Designing a minibinder against sirohydrochlorin chelatase from Oceanobacillus kapialis

The chemical problem at this site is a surface of mixed character. One helix presents charged side chains beside serines and a valine, a loop runs through a proline into a strand, and another helix places a glutamate among phenylalanines. A binder has to cover the nonpolar parts without leaving nearby polar groups buried and unpaired.

The target is sirohydrochlorin chelatase from Oceanobacillus kapialis, possibly just one domain of it: MKHITIIIYHGSPNEEKNKSFLRMIERLQTDLHNKVVGCFLEFGSPLWKDTWCTYSKGYQLTILPLIFLRGKHYEEDIIGKELEVNPSVNLLSPLVEDSLFRDYIQQNYRIKGPLVLAAHGSDHNTAGEALSKMARELSVSASTPCMSVLLVDKNSTNKLADFHQEFGSFSVIPFTFGKGKVYQEIKELPNTGISFHMLEPLSFNKVIERYILEKMTLKEGS

The starting design is an 86-residue minibinder: MDLDKLSKKQLRAVLKVALKKLVDLGVSEELFDKVQKVLFRGMESGFSKKDLQKRIKANFKIYKKAGILDKVLDEIESTDLDEVDV

Structure prediction before any mutation:
């Protein structure tokens, strides 16, 4: 049975982001033995639903959602009854739950001082717990204070003020693909007078591409 | 455990090993935050050996009240502190 890797990106109204994702898929294909297919939840082609219809039978599937946290898209749009009962499908966890992803974050950002992990979040209760756990793991590995905040948490601005009072100036890792509306909302979250700086968000470049290559190479056994 | 006999590098190793054990035990966010606050407040300028000893001792009291001190000490004592990347 042939093996196919499906990589799911939410998609963006900004077509350059969608094209950048597809170019990354093309580069990944040159380094992987198995077929690699990129698709979108919204705003691009092919859509996840159409991709599922094309490949749901006759293939062994590994599905990598490029989604940071569990939430509505992971639970409702990607997970379905057909996926849960299909033994030919290996659905990978959201990025924040993957220890290999944490390693790539630590390598990419060279953490040196107080750190905040920031994301949009969701109503899903475990999303905040997963990000908070990652912050604790980074605190250990980098030997620095770390915390997490979600835009959906109305206490986030106060939590950032308390963190600043305890530890001083901090850096923020925004869990977004590129600089968009969510990135700007994260940047505006601290009160006036808080000393911080935003680190560059991930994009479809060498960092995430190398993570995907290592993740998929372990699956291929090569 | 006699913290007075450890080098500054070994004290940093104790700090890191203890934090790692807290994560492995799945302690609450509240407990981890309390420990983090004791260990890292004012750290940007570095700590003397005495500062590290004092902060680690304060955290041992927190571990004892939380019922996990023996587990943390077992992890520290089973670790070659000179091999810890600090």
């Amino acid at each position: 049975m042939k093996h196919i890797t499906i990589i799911i990106y939410h998609g963006s109204p900004n077509e350059e982001k969608n094209k950048s994702f597809l170019r990354m898929i093309e580069r990944l294909q040159t380094d992987l033995h198995n077929k690699v297919v990129g698709c979108f939840l919204e705003f691009g082609s092919p859509l996840w639903k159409d991709t599922w219809c094309t490949y749901s039978k006759g293939y062994q599937l590994t599905i990598l959602p490029l989604i940071f946290l569990r939430g509505k898209h992971y639970e409702e749009d990607i997970i379905g009854k057909e996926l849960e009962v299909n033994p030919s499908v290996n659905l990978l966890s959201p990025l924040v739950e993957d220890s290999l992803f944490r390693d790539y974050i630590q390598q990419n950002y060279r953490i040196k001082g107080p750190l905040v992990l920031a994301a949009h979040g969701s109503d899903h209760n475990t999303a905040g717990e997963a990000l908070s756990k990652m912050a604790r793991e980074l605190s250990v590995s980098a030997s620095t204070p770390c915390m997490s905040v979600l835009l959906v948490d109305k206490n986030s601005t106060n939590k950032l003020a308390d963190f600043h009072q305890e530890f001083g100036s901090f850096s923020v890792i925004p869990f977004t693909f590129g600089k968009g509306k969510v990135y700007q909302e994260i940047k505006e979250l601290p009160n006036t007078g808080i000393s911080f700086h935003m680190l560059e968000p991930l994009s479809f470049n060498k960092v995430i591409e190398r993570y995907i290559l290592e993740k998929m190479t372990l699956k291929e056994g090569s | 455990m006699d913290l007075d006999k450890l080098s500054k590098k070994q004290l940093r190793a104790v700090l890191k090993v203890a934090l790692k054990k807290l994560v492995d035990l799945g302690v609450s966010e509240e407990l981890f935050d309390k420990v983090q606050k004791v260990l890292f407040r004012g750290m940007e300028s570095g700590f003397s050996k005495k500062d590290l000893q004092k902060r680690i001792k304060a955290n041992f009291k927190i571990y004892k009240k939380a019922g996990i001190l023996d587990k943390v000490l077992d992890e520290i004592e089973s670790t070659d502190l000179d091999e810890v990347d600090v």

Every structure here is computed, and effects on binding are estimated from the modelled interfaces rather than measured. Each trial makes one mutation in the binder and is compared with the parent, meaning the best design so far.

1. The sequence containing S28G is predicted to bind more tightly. This binder loop position has no consistent contact as serine and only grazes target R136 as glycine, while binder E29 loses its hydrogen bond to target S132. The contacts do not explain the gain, though glycine may let the loop turn more easily. S28G is carried forward.

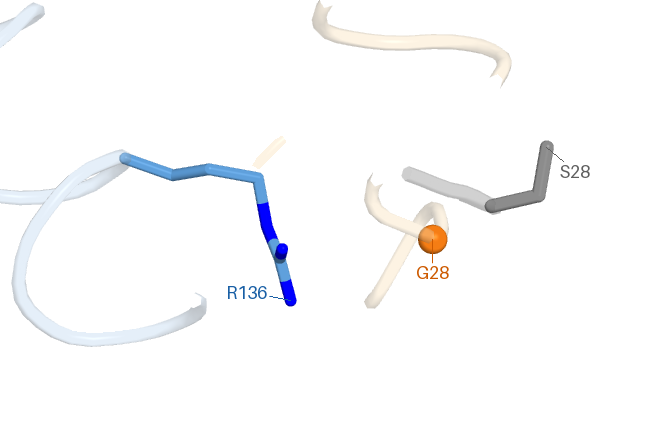
S28G beside target R136, with the old side chain in gray, the new one in orange and the target's residues in blue. These views use one predicted model apiece and draw its polar contacts as dashes; only those that persist from model to model count as bonds in the text.

2. Once Q36R is made, the modelled interaction is severely undermined. In binder helix 2, Q36 packs against target P145 and hydrogen-bonds to S139 and the backbone of C146. Arginine keeps the P145 and C146 contacts and reaches target F167, but gives up S139. A long, charged side chain probably fits this spot less well than a neutral amide. The parent stays.

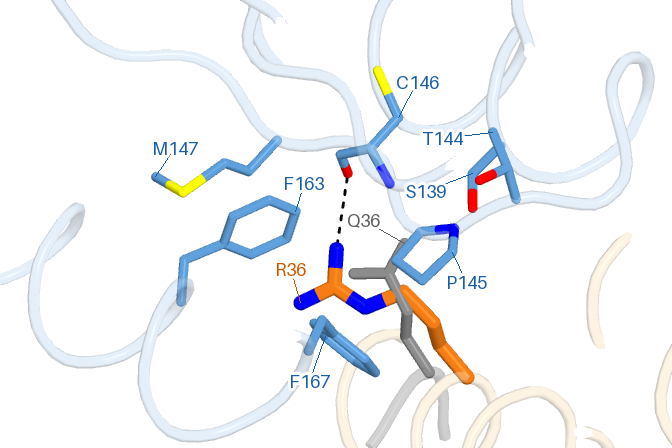
Q36R with target S139, P145, C146 and F167.

3. For E44P, the prediction is essentially no change in affinity. Neither glutamate nor proline at this binder loop position makes lasting contact with the target, which may be why removing a charge and restricting the backbone matter so little. The mutation is not kept.

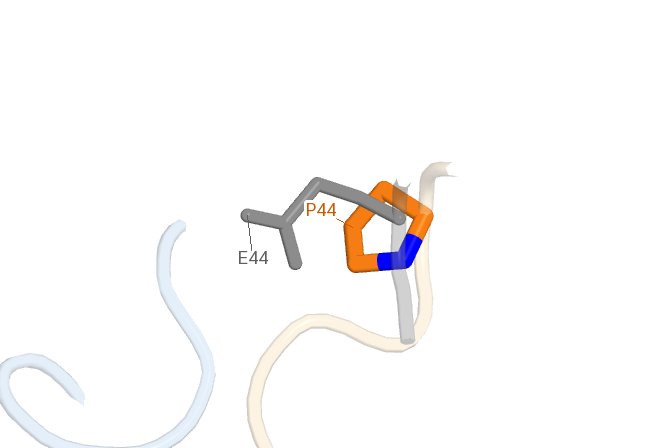
E44P, with no target residue close enough to be drawn.

4. The sequence containing K16E is predicted to bind far more loosely. In binder helix 1, the lysine lies against target V140, whereas glutamate only brushes target S143. Binder V23 picks up packing on V140 without making up the difference. Lysine's long hydrocarbon stem may cover the valine better, and the charge reversal could also contribute. K16 stays.

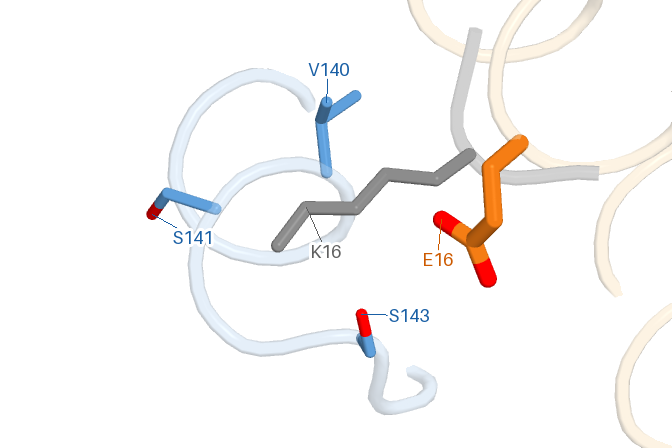
K16E with target V140, S141 and S143.

5. With E29R in place, the computed interaction is weakened. The parent's glutamate, in helix 2, only skims target S132 and R136. Arginine hydrogen-bonds to the target's C146 backbone and packs against M147, but binder K20 loses its packing on target V140. Reaching new partners may shift the binder, and a positive charge may be unwelcome near R136. E29 is retained.

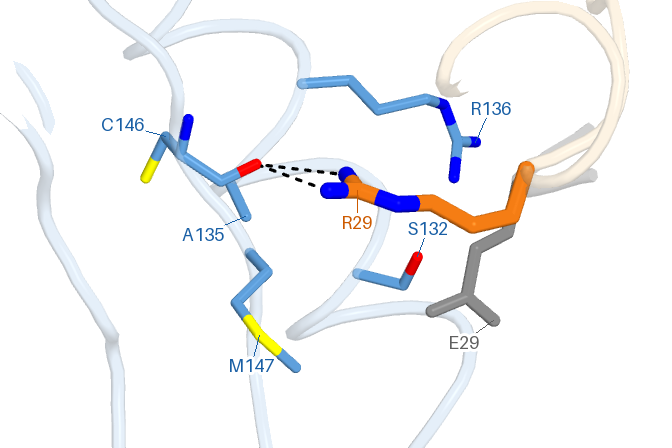
E29R with target S132, R136, C146 and M147.

6. For F40T, the predicted outcome is a large loss of affinity. The phenylalanine, in binder helix 2, rests on target S143, T144, P145 and F167, bridging the loop and the neighboring helix. With threonine, the complex cannot be modelled with confidence, so there are no new contacts to interpret. A small polar side chain presumably cannot replace the ring's broad face. The parent is unchanged.

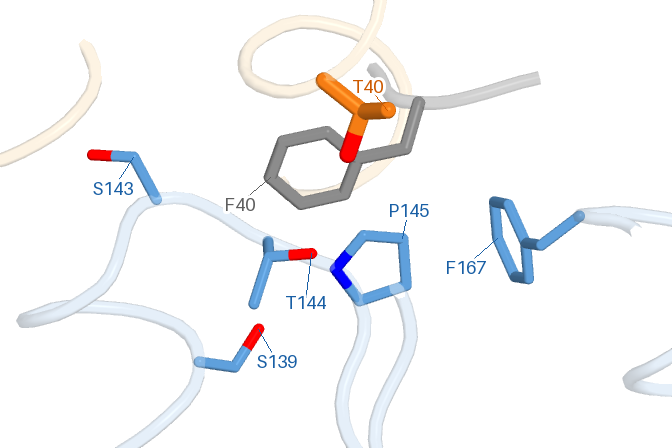
F40T with target S143, T144, P145 and F167.

7. The sequence containing L19Y is expected to hold the target more tightly. Leucine in binder helix 1 hardly reaches target V140. Tyrosine packs against both V140 and S139 and hydrogen-bonds to S139, and binder F32 gains packing on V140 too. A ring tipped with a hydroxyl seems well matched to a valine beside a serine. L19Y joins S28G in the parent.

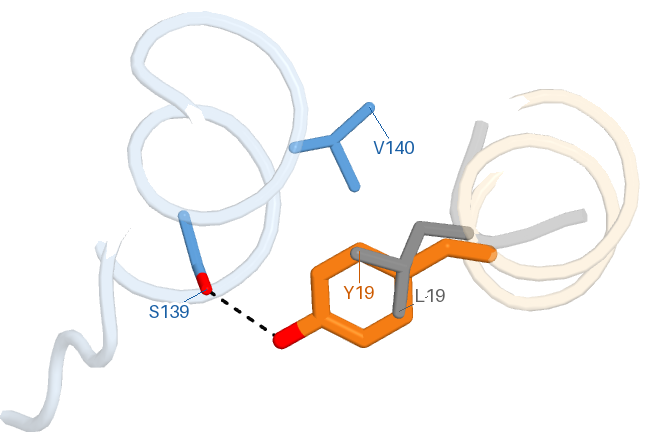
L19Y with target S139 and V140.

8. Once F40G is made, the predicted interaction is greatly weakened. The ring's packing across the target loop and F167 shrinks to a faint touch on P145 and F167. Other binder residues rearrange: Q36 meets target F167, R41 meets target P114, and M43 moves from target P145 to S143. Binder Y19 also loses its hydrogen bond to target S139. As with threonine, losing the ring is the likely cause, and glycine may loosen the helix as well. F40 stays.

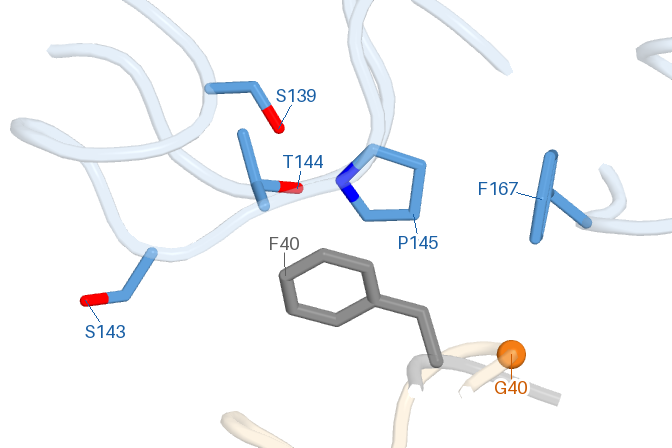
F40G with target S143, T144, P145 and F167.

9. For E29L, the prediction is a loss of affinity. Leucine makes the same marginal contact with target S132 and R136 as glutamate, but binder F32 no longer packs on target S139 or V140. Both replacements tried here remove the negative charge, so glutamate may help through attraction to R136 even without a steady salt bridge. The mutation is dropped.

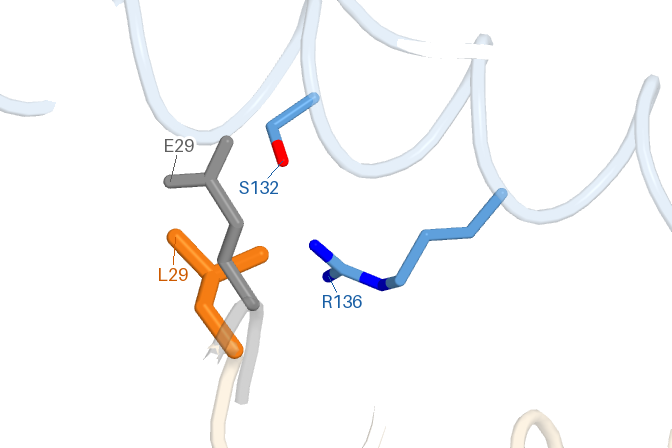
E29L with target S132 and R136.

10. The sequence containing F40Y is predicted to bind more loosely. Tyrosine keeps the packing on target S143, T144, P145 and F167 and adds a hydrogen bond to the T144 backbone, while binder F32 loses contact with target V140. Keeping a ring costs less than threonine or glycine does, but making room for the hydroxyl may displace the binder. The parent keeps F40.

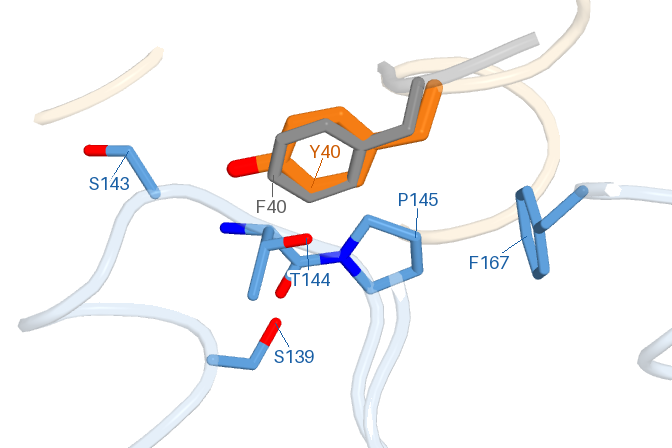
F40Y with target S143, T144, P145 and F167.

11. With R41L, the modelled interaction is badly undermined. Arginine, in the loop after binder helix 2, forms a salt bridge with target E166, whereas leucine merely grazes E166 and F167. Packing of binder F32 on target V140 and of binder M43 on target P145 also disappears. The charge pair probably helps hold the surrounding interface in position. R41 stays.

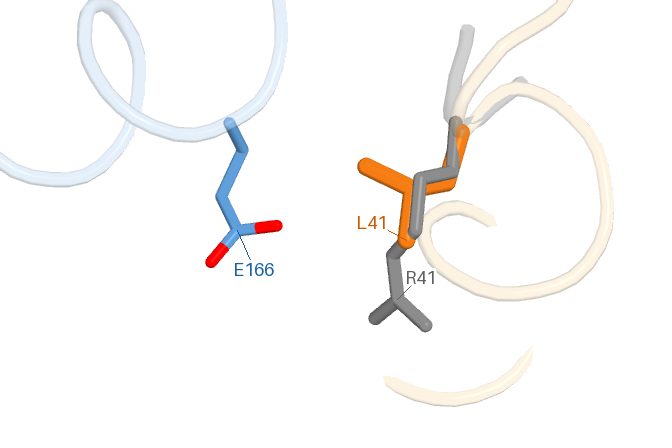
R41L with target E166.

12. For V23I, the computed outcome is about the same affinity. Valine in binder helix 1 packs on target V140, and isoleucine extends that contact to R136 and E137. Extra hydrocarbon against charged, probably exposed residues may simply be worth little. The parent keeps valine.

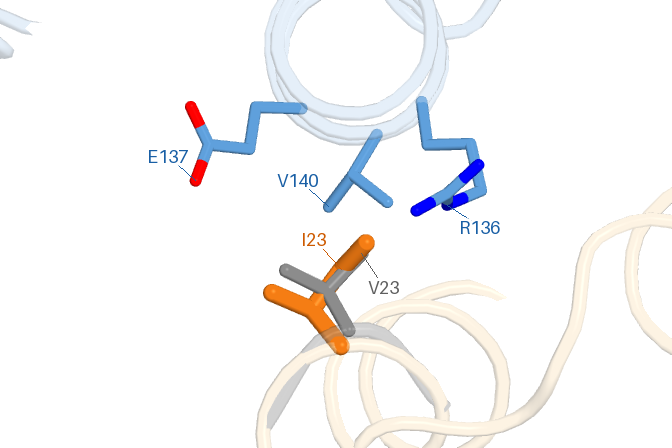
V23I with target R136, E137 and V140.

13. The sequence containing G26D is predicted to bind more tightly. Glycine in this binder loop has no regular partner on the target, while aspartate comes just within reach of target K133 and R136. Attraction to those positive side chains is a plausible explanation, although no salt bridge appears. The gain comes despite binder Q36 losing its hydrogen bond to target S139. G26D is carried forward with S28G and L19Y.

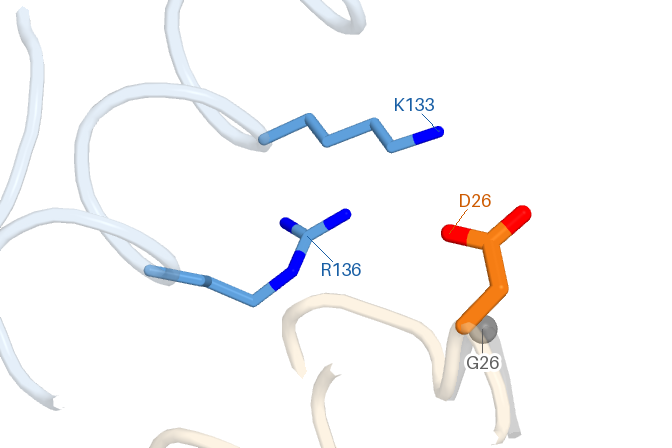
G26D with target K133 and R136.

14. Once Q36V is made, the predicted interaction is sharply weakened. The parent's glutamine still packs on target P145 and hydrogen-bonds to the C146 backbone, but valine makes no sustained contact. Valine is short and cannot hydrogen-bond through its side chain, while arginine keeps the backbone bond and also fares poorly. This suggests that length and a neutral polar tip both matter. Q36 stays.

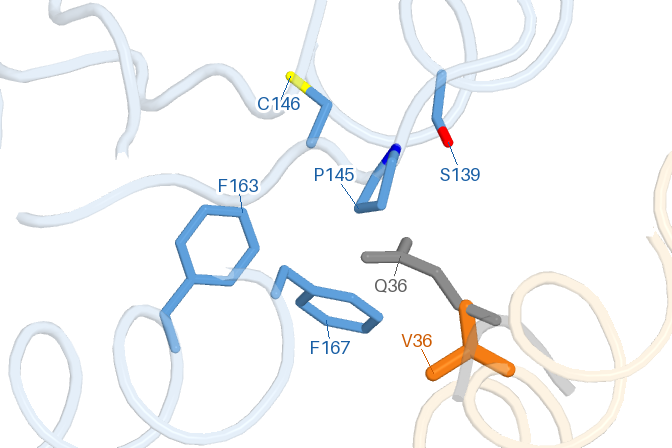
Q36V with target S139, P145 and C146.

15. For F40W, the predicted outcome is a large loss of affinity. Tryptophan packs on the same target residues as phenylalanine, S143, T144, P145 and F167, and binder Q36 even regains its hydrogen bond to target S139. The contacts alone do not account for the drop. With smaller and larger replacements all losing, the likeliest reading is a site that closely fits a plain phenyl ring. The mutation is discarded.

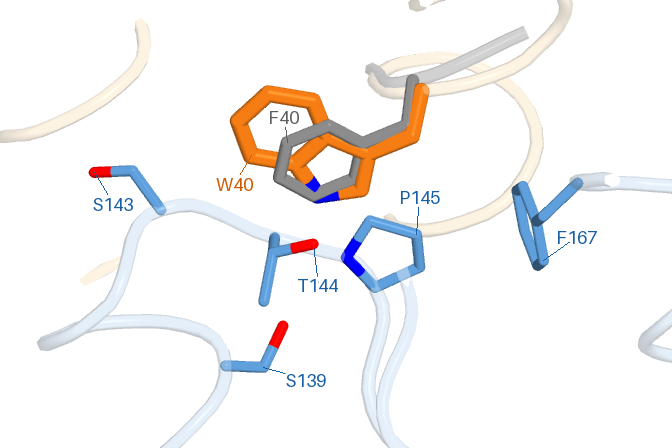
F40W with target S143, T144, P145 and F167.

16. The sequence containing F32E is predicted to bind much more loosely. In binder helix 2, F32 lies across target R136, S139 and V140, and with glutamate the complex has no reliable modelled arrangement. A negative charge might seem suited to R136, but this position probably needs a broad nonpolar face against the target helix. The parent stands.

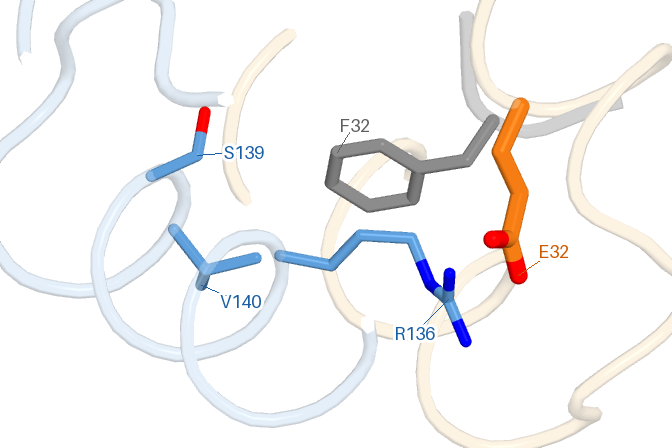
F32E with target R136, S139 and V140.

The best design overall combines L19Y, G26D and S28G. It has a confidently modelled interface and is predicted to bind far better than the start.

Its sequence is: MDLDKLSKKQLRAVLKVAYKKLVDLDVGEELFDKVQKVLFRGMESGFSKKDLQKRIKANFKIYKKAGILDKVLDEIESTDLDEVDV

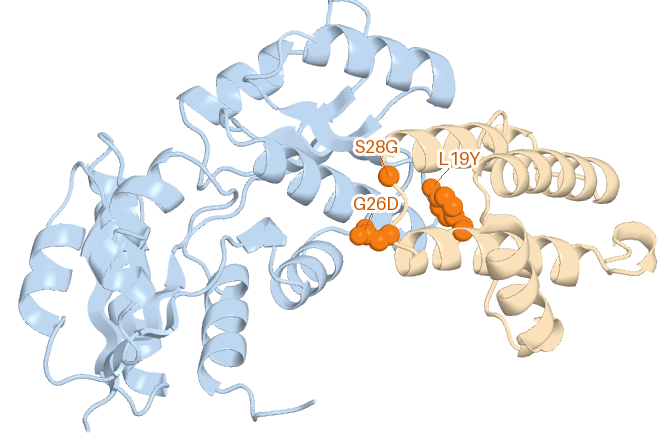
The final complex, with the target in pale blue, the binder in pale orange and the side chains that differ from the start as orange spheres.

What the predictions favor is aromatic packing supported by well-placed polar groups. Binder position 40 needs phenylalanine against the target's S143 to P145 loop and F167. Binder F32 and Y19 cover target S139 and V140, with Y19 adding a hydrogen bond and binder K20 and V23 also packing on V140. Position 36 favors glutamine for reaching the target's C146 backbone, and position 41 favors arginine paired with target E166, which binder K37 also contacts.

Near the target's K133 and R136, the predictions favor acidic residues at binder positions 26 and 29, with glycine at 28. In the final model, binder E29 again hydrogen-bonds to target S132. Isoleucine at 23 and proline at 44 are tolerated without predicted benefit.

The changes to avoid, on these predictions, are resizing F40, putting glutamate at 16 or 32, replacing Q36 with arginine or valine, and removing the native charge at 29 or 41. An added hydrogen bond is not enough reason to keep a mutation, since E29R and F40Y each gain one and still lose predicted affinity.